# A minibinder against the ATP-PPase domain of GMP synthase

The starting design is a 64-residue helical minibinder set against the ATP-PPase domain of glutamine-hydrolyzing GMP synthase from Campylobacter jejuni subsp. doylei.

Target sequence: WNMGSFAKTQAEKIREEVGNDKVLCAVSGGVDSSVVAALLASAIKEQVIVVFVDNGLLRSGEKEQVEFMFKNTLGIDLISIDASEIFLSRLANVRDPEQKRKIIGNTFIEIFEEEAKKHKDVKYLAQGTLYTDIIESSVVGASKTIKSHHNVGGLPEKINLKLIEPLKEIFKDEVRALGLELGLSKEVVYR

Starting design: MTIEELKEKLESILTDDQKEIVYDFIESRGYSLDDNIVLIMVVALMQGLGVPSRDINEFLKSLN

Predicted complex (target, then binder):
């Protein structure tokens, strides 16, 4: 048993399950989400839609490093959303750490929602797309939503959304090793 | 499916604290009922809140 063989086996399982369908995944700065995205990209290439939100709080060069890694190592273009101006303006003069977390969480969810609206044909949602601390800290009711015109129908009668969880059966201490095997940089894996 | 019907299907799988977050999200966003986005966001929220994947999968199957 080794990580290279595991990675190949998981990629084959992903291809068999997903077929030609699309998978939506977010990279939020955690090692788990980065490894999920990398494994999906290695298995299904452009069928994974990887959303990366730049909140303007990243370390110098970190955005470019992530974009370079996915493009040149995994062969996919991230959907990189430059939200730095929105985050920094909303955080201006906010000193309370708990209030900062709420603004960050709610803003992240808002930005992800707007991007997800562009990919309504996805059939799979990858594990780790929204983290617990983001959701629990968000101030959902404070967000202004652009309301569509009211429709008279309900949800589509045939709803095809499934979960895909490539790291479900892997221990957390092994996630970093898998990331290195998939070609993630040590900077991404150990951050 | 109406928003109320969606909530009815979620009732059995969410804790009271999870319901507060998920239902507040649904109601605050004013989603179009014909839009798959509400399902995408609800599932993403449930994952992040730690709802077991089995329960989420069962919920998704109940919609078909």
């Amino acid at each position: 048993w080794n990580m290279g063989s595991f990675a190949k086996t998981q990629a084959e399982k992903i291809r068999e399950e997903v077929g030609n369908d699309k998978v939506l995944c977010a990279v939020s700065g955690g090692v788990d989400s980065s490894v999920v995205a990398a494994l999906l990209a290695s298995a299904i290439k452009e069928q994974v839609i990887v959303v990366f939100v730049d909140n303007g709080l990243l370390r110098s060069g970190e955005k470019e490093q992530v974009e370079f890694m996915f493009k040149n190592t995994l062969g996919i273009d991230l959907i990189s959303i430059d939200a730095s101006e929105i985050f920094l303006s909303r955080l201006a003069n906010v000193r309370d750490p708990e209030q900062k977390r709420k603004i960050i969480g709610n803003t992240f969810i808002e930005i992800f929602e707007e991007e997800a609206k562009k990919h309504k044909d996805v059939k799979y949602l990858a594990q780790g797309t929204l983290y617990t601390d983001i959701i629990e800290s968000s101030v959902v009711g404070a967000s202004k939503t652009i309301k569509s015109h009211h429709n008279v129908g309900g949800l589509p009668e045939k709803i095809n959304l499934k979960l895909i969880e490539p790291l479900k059966e892997i221990f957390k201490d092994e996630v970093r090793a898998l990331g290195l095997e998939l070609g993630l940089s040590k900077e991404v894996v150990y951050r | 499916m109406t928003i109320e019907e969606l909530k009815e299907k979620l009732e059995s799988i969410l804790t009271d604290d999870q319901k507060e977050i998920v239902y507040d999200f649904i109601e605050s966003r004013g989603y179009s009922l014909d839009d798959n986005i509400v399902l995408i966001m609800v599932v993403a929220l449930m994952q992040g809140l730690g709802v077991p994947s089995r329960d989420i999968n069962e919920f998704l199957k109940s919609l078909n």

All structures and binding effects described here are computed predictions, not experimental results.

The binder's third helix lies along a hydrophobic surface that includes target Phe112, Leu125, Leu130 and Leu161. On either side, binder Arg29 in the second helix forms a salt bridge with target Glu113, and binder Ser53 in the fourth hydrogen-bonds to target Glu165. Each variant is made from, and compared with, the best design so far, called the parent sequence.

## The third helix and its approach

In N36H+I37T, the edits replace Asn36, which hydrogen-bonds to the backbone of target Lys120, and Ile37, which rests on target Ala116 and Lys117. The pair is predicted to be affinity-enhancing. His36 lies against target Lys120 and Val122 and bonds to the latter's backbone, while Thr37 keeps the Lys117 contact. Binder Asp34 gains a salt bridge to target Lys120. Histidine may suit this loop by combining a flat packing surface with polar atoms, though neither edit is isolated. Both are carried forward.

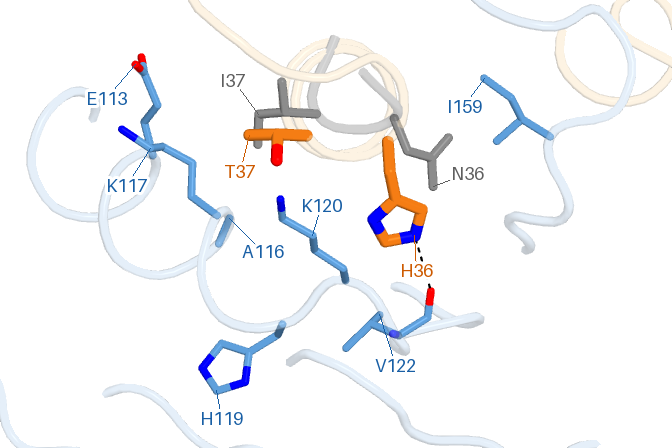
N36H and I37T near target Lys117, Lys120 and Val122, with old side chains gray, new ones orange and target residues blue. These views use one predicted model apiece and draw its polar contacts as dashes; the text goes by what most predictions agree on, which may be fewer bonds.

A44L+R54K+L63V changes Ala44, which touches target Leu130; Arg54, which has no steady partner; and Leu63, which grazes target Pro156 through Ile159. Its computed effect is to leave binding about as it is, and the parent sequence stays. Leu44 reaches target Phe112, but the binder shifts and its Leu39 loses target Leu161, so gains and losses may cancel.

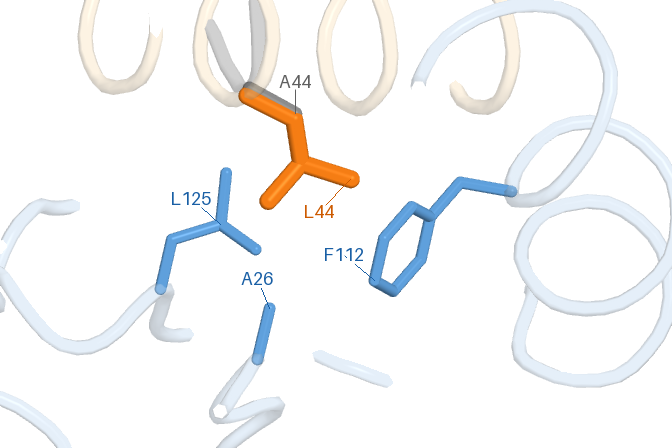
A44L near target Ala26, Phe112 and Leu125, with the old binder laid onto the new pose.

M41I+G48V replaces Met41, which lies on target Phe112 and Glu113, and Gly48, whose backbone hydrogen-bonds to target Thr132. Against the target, this variant is predicted to perform on par with the parent sequence and is not kept. In a shifted pose, Val48 meets target Phe108 and Leu130, while Ile41 trades target Phe112 for Ala116. One aromatic contact may simply compensate for another.

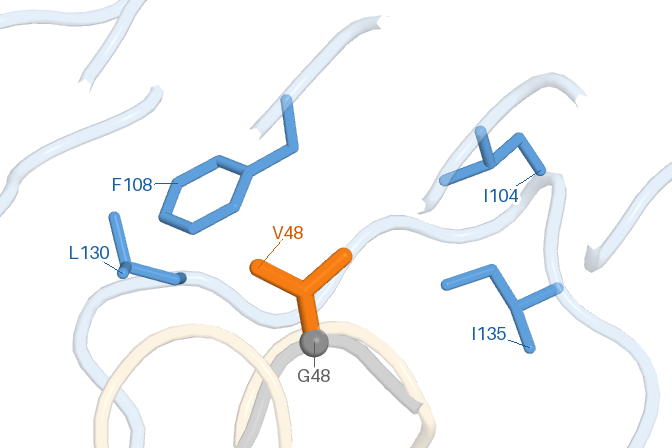
G48V near target Phe108 and Leu130, with the old binder superposed on the new pose.

R29K+L33Y+N57Q alters Arg29, paired with target Glu113; Leu33, resting on target Glu113 and Lys117; and Asn57, just reaching target Leu163. The mutant is expected to bind less avidly than the parent sequence. Yet Lys29 keeps the salt bridge, Tyr33 adds a hydrogen bond to target Glu113, and Gln57 settles against target Leu163. Binder Val43 loses that leucine, but the contacts do not clearly explain the decline.

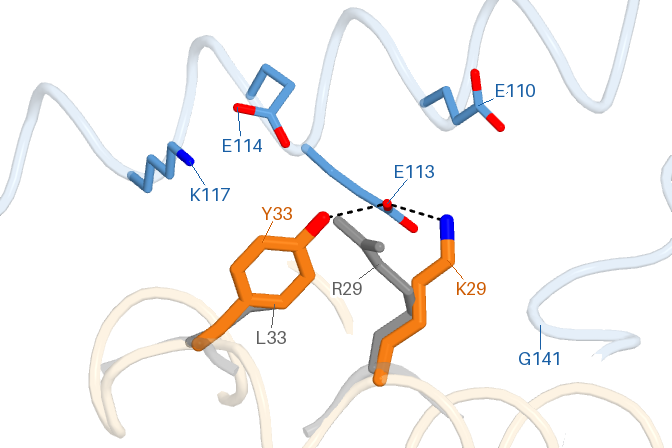
L33Y and R29K near target Glu113, Lys117 and Gly141.

M41I+A44L+L63V revisits Met41 on target Phe112 and Glu113, Ala44 on target Leu130, and the lightly engaged Leu63. The combination is modelled as affinity-neutral and is set aside. The binder moves, Leu44 takes up target Phe112 as Ile41 leaves it, and Val63 has no lasting contact. Packing seems to be redistributed rather than increased.

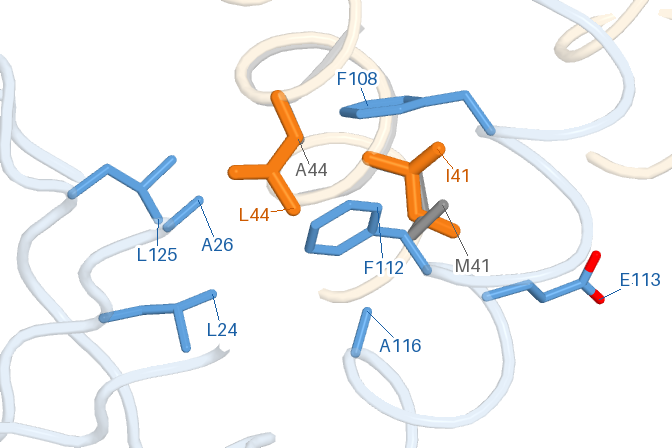
A44L and M41I near target Phe112, Glu113 and Ala116, with the old binder laid onto the new pose.

T37V+M41I+L63V joins the same edits of Met41 and Leu63 to one at Thr37, which touches target Lys117. Its predicted effect is to weaken binding. Val37 contacts target Ala116 and Lys117, Ile41 retains methionine's partners, and Val63 only brushes target Glu157. Binder Leu33 loses target Glu113, but these small changes reveal no clear cause.

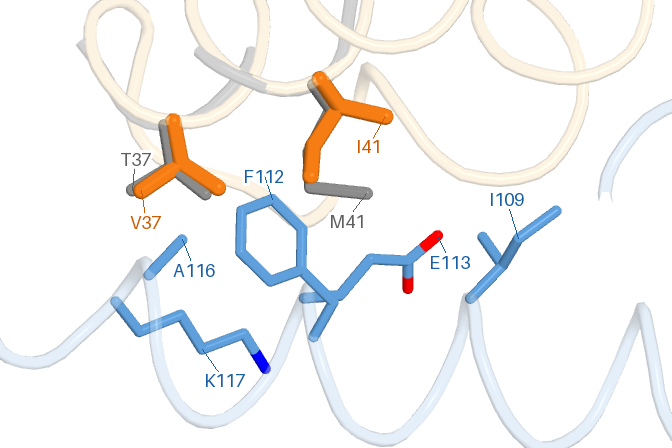
M41I and T37V near target Phe112, Glu113, Ala116 and Lys117.

## The flanking helices and the polar rim

F25Y+R29K+A44G edits Phe25, which skims target Glu113; Arg29, which pairs with that glutamate; and Ala44, on target Leu130. The variant performs about as well as the parent sequence in the prediction and is not adopted. The Tyr25 hydroxyl bonds to target Glu113, its ring meets target Ile109, and Lys29 preserves the salt bridge. Looser packing along the third helix, including at Gly44, may offset these additions.

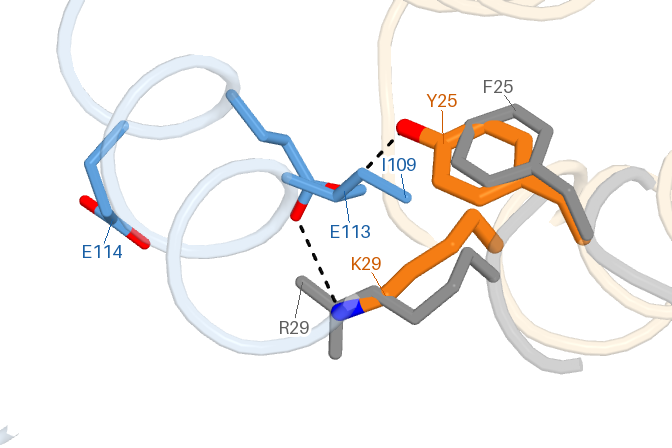
R29K and F25Y near target Ile109, Glu113 and Glu114.

D34Y+D35I+I56Y replaces Asp34, salt-bridged to target Lys120; Asp35, against target Leu155 and Pro156; and Ile56, on target Leu163. This mutant is expected to bind far less avidly than the parent sequence. It cannot be placed reliably, so its contacts are unknown. Removing acidic groups near a lysine and crowding an aliphatic site with tyrosine are both plausible costs.

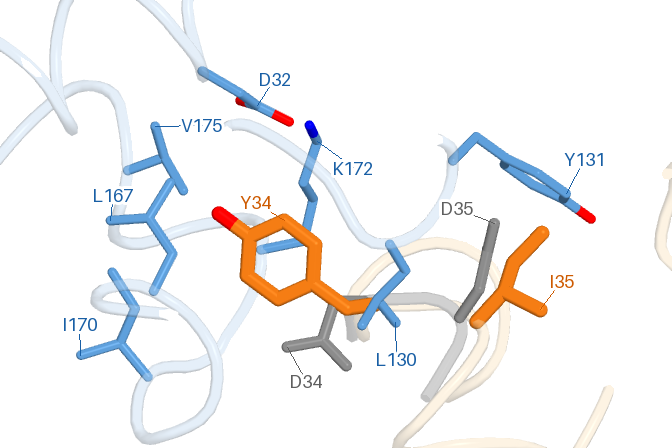
D34Y and D35I with target Leu130, Tyr131 and Lys172, the old binder superposed on the new pose.

A44G+Q47T+S53F changes Ala44 on target Leu130, Gln47 on target Leu163, and Ser53, hydrogen-bonded to target Glu165. The set is predicted to be affinity-reducing. Its pose is too uncertain to interpret, although phenylalanine cannot reproduce serine's side-chain hydrogen bond, and glycine and threonine may make the third helix less stable.

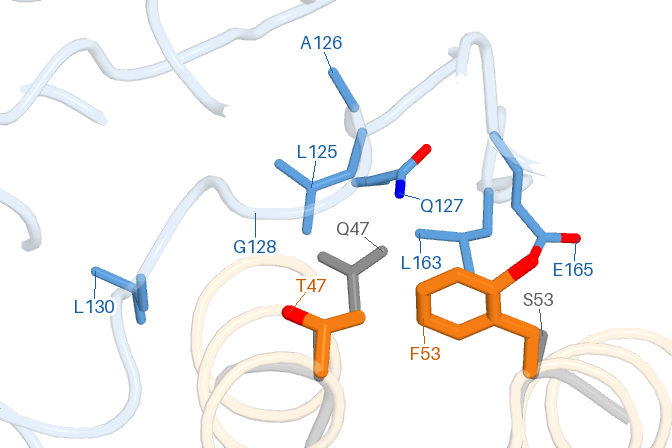
Q47T and S53F with target Gln127, Leu163 and Glu165.

I3M+Y31L+L63F alters Ile3, which lacks a steady partner; Tyr31, against target His149, His150 and Asn151; and Leu63, loosely beside the target's Ile159 loop. It leaves predicted binding essentially unchanged, and the parent sequence stands. Phe63 rests on target Leu155 and makes backbone hydrogen bonds with target Lys158 and Ile159. Perhaps balancing this, Leu31 keeps only target Asn151, Met3 makes only glancing contacts, and binder Asp34 loses its salt bridge.

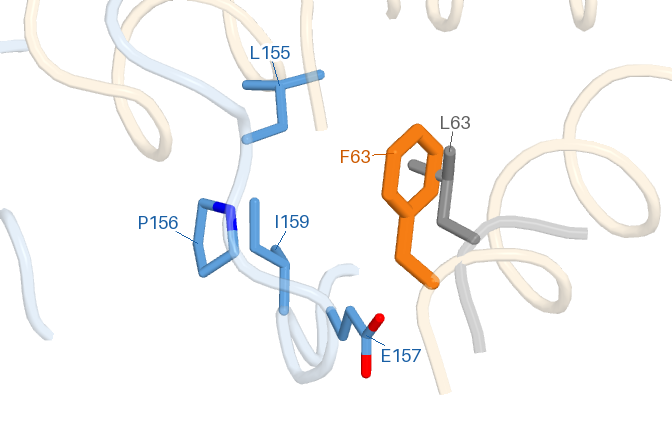
L63F near target Leu155, Pro156 and Ile159.

## The hydrophobic face and its borders

L39V+A44L+R54K edits Leu39, on target Ile159 and Leu161; Ala44, on target Leu130; and the unengaged Arg54. Against the target, this variant is predicted to outperform the parent sequence. Val39 keeps both partners and adds target Pro156, Leu44 meets target Phe112, and Lys54 stays free. Binder Met41 and Leu45 also gain target Ile109. Since A44L+R54K brings no gain alongside L63V, the benefit probably depends on shortening residue 39, retaining Leu63, or both. All three edits are carried forward.

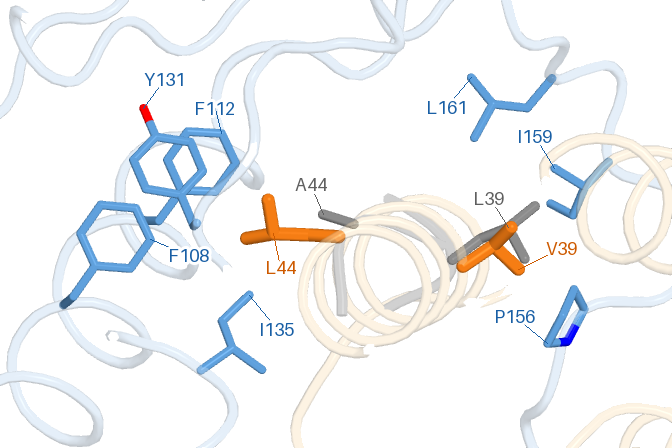
L39V and A44L near target Phe112, Pro156, Ile159 and Leu161.

R29K+L33Y+V39L changes Arg29, paired with target Glu113; Leu33, on target Glu113 and Lys117; and Val39, on target Pro156, Ile159 and Leu161. The mutant is expected to bind much less avidly than the parent sequence. No dependable pose emerges. Both variants carrying R29K+L33Y fare poorly, whereas R29K is tolerated with F25Y+A44G, so suspicion falls on the bulky Tyr33. Restoring Leu39 may add to the cost.

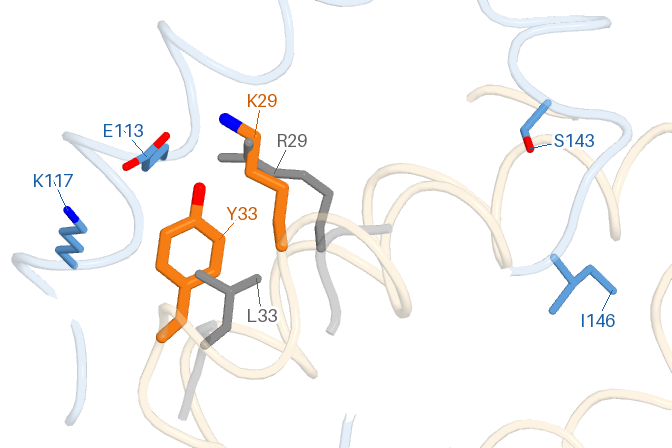
L33Y and R29K with target Glu113 and Lys117.

M41I+G48V+N57Q replaces Met41, now on target Ile109, Phe112 and Glu113; Gly48, in faint contact around target Thr132; and Asn57, on target Leu163. The prediction classes it as affinity-neutral, and it is not kept. As the pose shifts, Val48 reaches target Phe108, Leu130 and Tyr131, and Gln57 hydrogen-bonds to target Glu165 and the Leu163 backbone. However, Ile41 gives up target Ile109 and Phe112, and binder Gln47 loses target Gln127, which may cancel the gains.

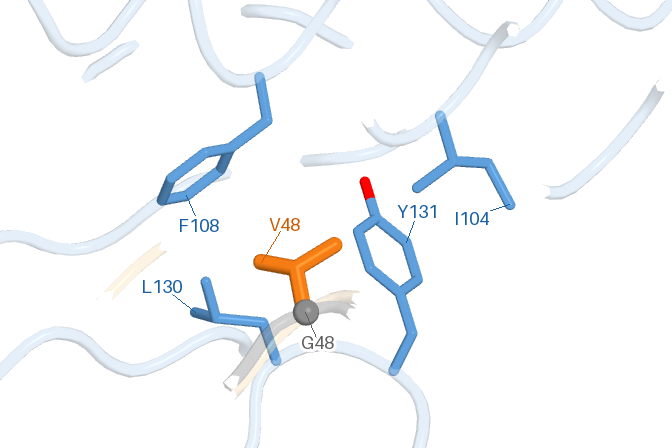
G48V near target Phe108, Leu130 and Tyr131, with the old binder laid onto the new pose.

M41I+L63V edits that same Met41 together with Leu63, which now lies on target Ile159 and shares a backbone hydrogen bond with it. The computed effect is to weaken binding. The binder moves, Ile41 lacks the contact with target Phe112, and Val63 touches target Ile159 without the hydrogen bond. Both new side chains branch close to the backbone and have less reach, which may explain the result.

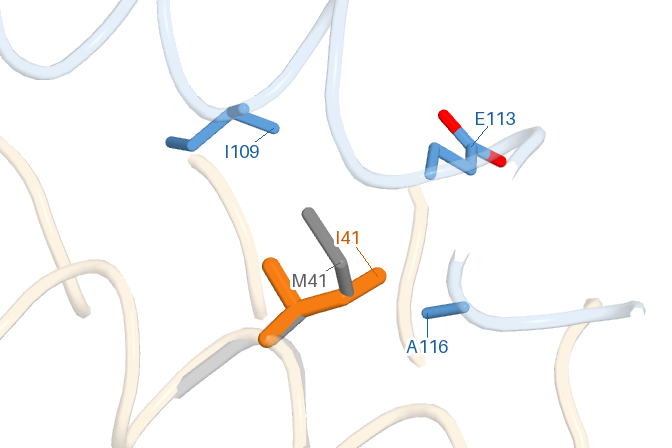
M41I near target Ile109, Glu113 and Ala116, with the old binder superposed on the new pose.

D17G+G48V+N57Q changes Asp17, which has no steady contact; Gly48, which skims target Tyr131, Thr132, Ile135 and Glu136; and Asn57, on target Leu163. This variant is predicted to perform far better than the parent sequence, and all three edits are carried forward. In a shifted pose, Val48 supplies a hydrophobic side chain to target Phe108 and Leu130, and the longer Gln57 reaches target Glu165 with a hydrogen bond. Gly17 only grazes target Glu98, but nearby binder Glu20 forms a salt bridge with target Lys102, and binder Ile21 meets target Lys102 and Gly105.

The comparison with M41I+G48V+N57Q is instructive. The difference must come from keeping Met41, introducing Gly17, or both. Methionine may preserve the central packing, while removing an aspartate near target Glu98 may let the second helix approach.

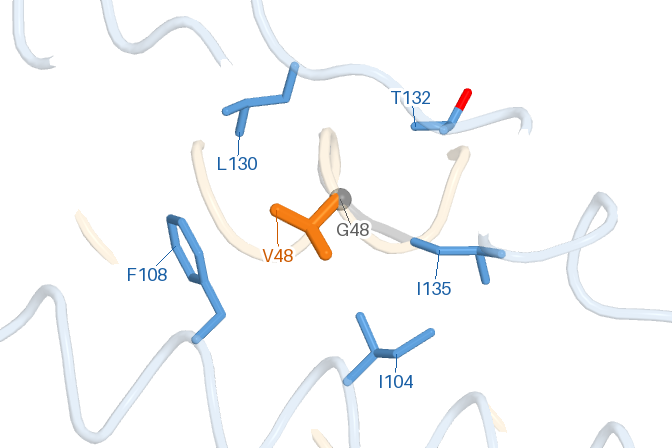
G48V near target Ile104, Phe108 and Leu130, with the old binder laid onto the new pose.

Y23F+H36K+V38I alters two residues without steady contacts, Tyr23 and Val38, along with His36, which bonds to the backbones of target Lys120 and Val122. The mutant is expected to bind about as avidly as the parent sequence, which is retained. Phe23 and Ile38 remain unengaged, and Lys36 keeps those backbone bonds while adding target Asn160. Hydrogen bonding may therefore matter more here than a ring.

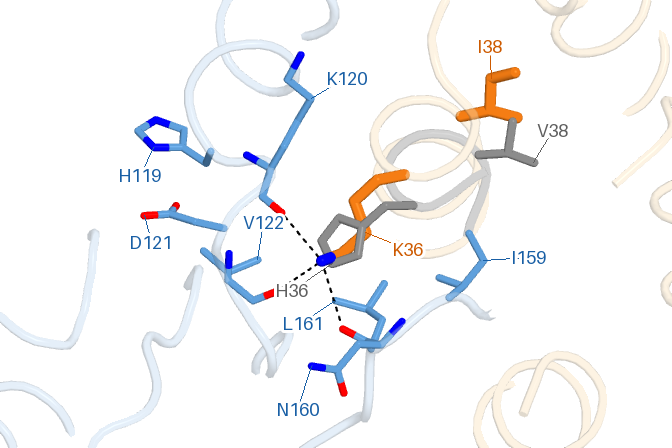
H36K and V38I near target Lys120, Val122 and Asn160.

M41I+E58R replaces Met41, now spanning target Phe108, Ile109, Phe112, Glu113 and Ala116, and Glu58, which has no stable partner. The pair is modelled as affinity-neutral and is not adopted. Ile41 holds only target Glu113 and Ala116, and Arg58 stays free. The contacts do not explain this tolerance, which shows that methionine is not indispensable.

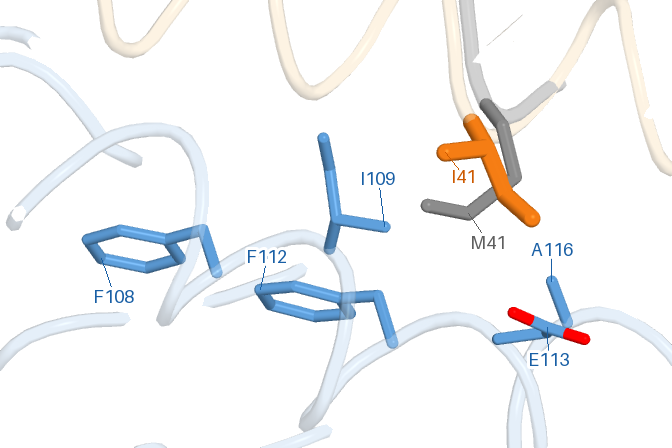
M41I near target Phe108, Phe112, Glu113 and Ala116.

## The interface as a whole

The best design carries D17G+N36H+I37T+L39V+A44L+G48V+R54K+N57Q. It is predicted to bind far better than the starting design, with moderate confidence in the modelled interface.

Final design: MTIEELKEKLESILTDGQKEIVYDFIESRGYSLDDHTVVIMVVLLMQVLGVPSKDIQEFLKSLN

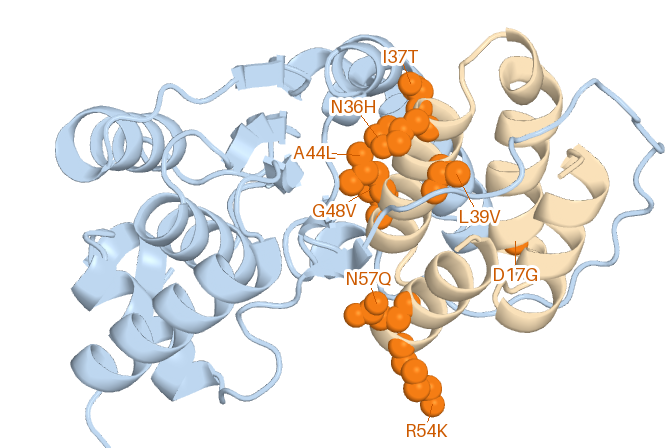
The final complex, with the target pale blue, the binder pale orange and side chains that differ from the start as orange spheres.

The predictions favor a continuous hydrophobic face on the binder's third helix. Met41, Leu44, Leu45 and Val48 together cover target Phe108, Ile109, Phe112 and Leu130, while binder Val39, Ile40 and Val43 meet target Ile159, Leu161 and Leu125. The larger side chains at 44 and 48 accompany gains only in certain combinations. On the fourth helix, aliphatic Ile56, Leu60 and Leu63 follow the target from Ile159 to Leu163.

Around this core, the favored design offers complementary charges: binder Glu20, Arg29 and Asp34 for target Lys102, Glu113 and Lys120, respectively. It also supplies hydrogen bonds, from histidine at 36 (lysine appears tolerated) to the target's loop backbone, from Gln47 to target Gln127, and from Ser53 and Gln57 to target Glu165.

The predictions disfavor Tyr33 together with Lys29, bulky replacements at 34, 35 and 56 together, and Phe53 combined with smaller residues at 44 and 47. Variants with Ile41 or Val63 at best match their parent sequence. Because these edits occur in groups, the warnings apply most firmly to the combinations.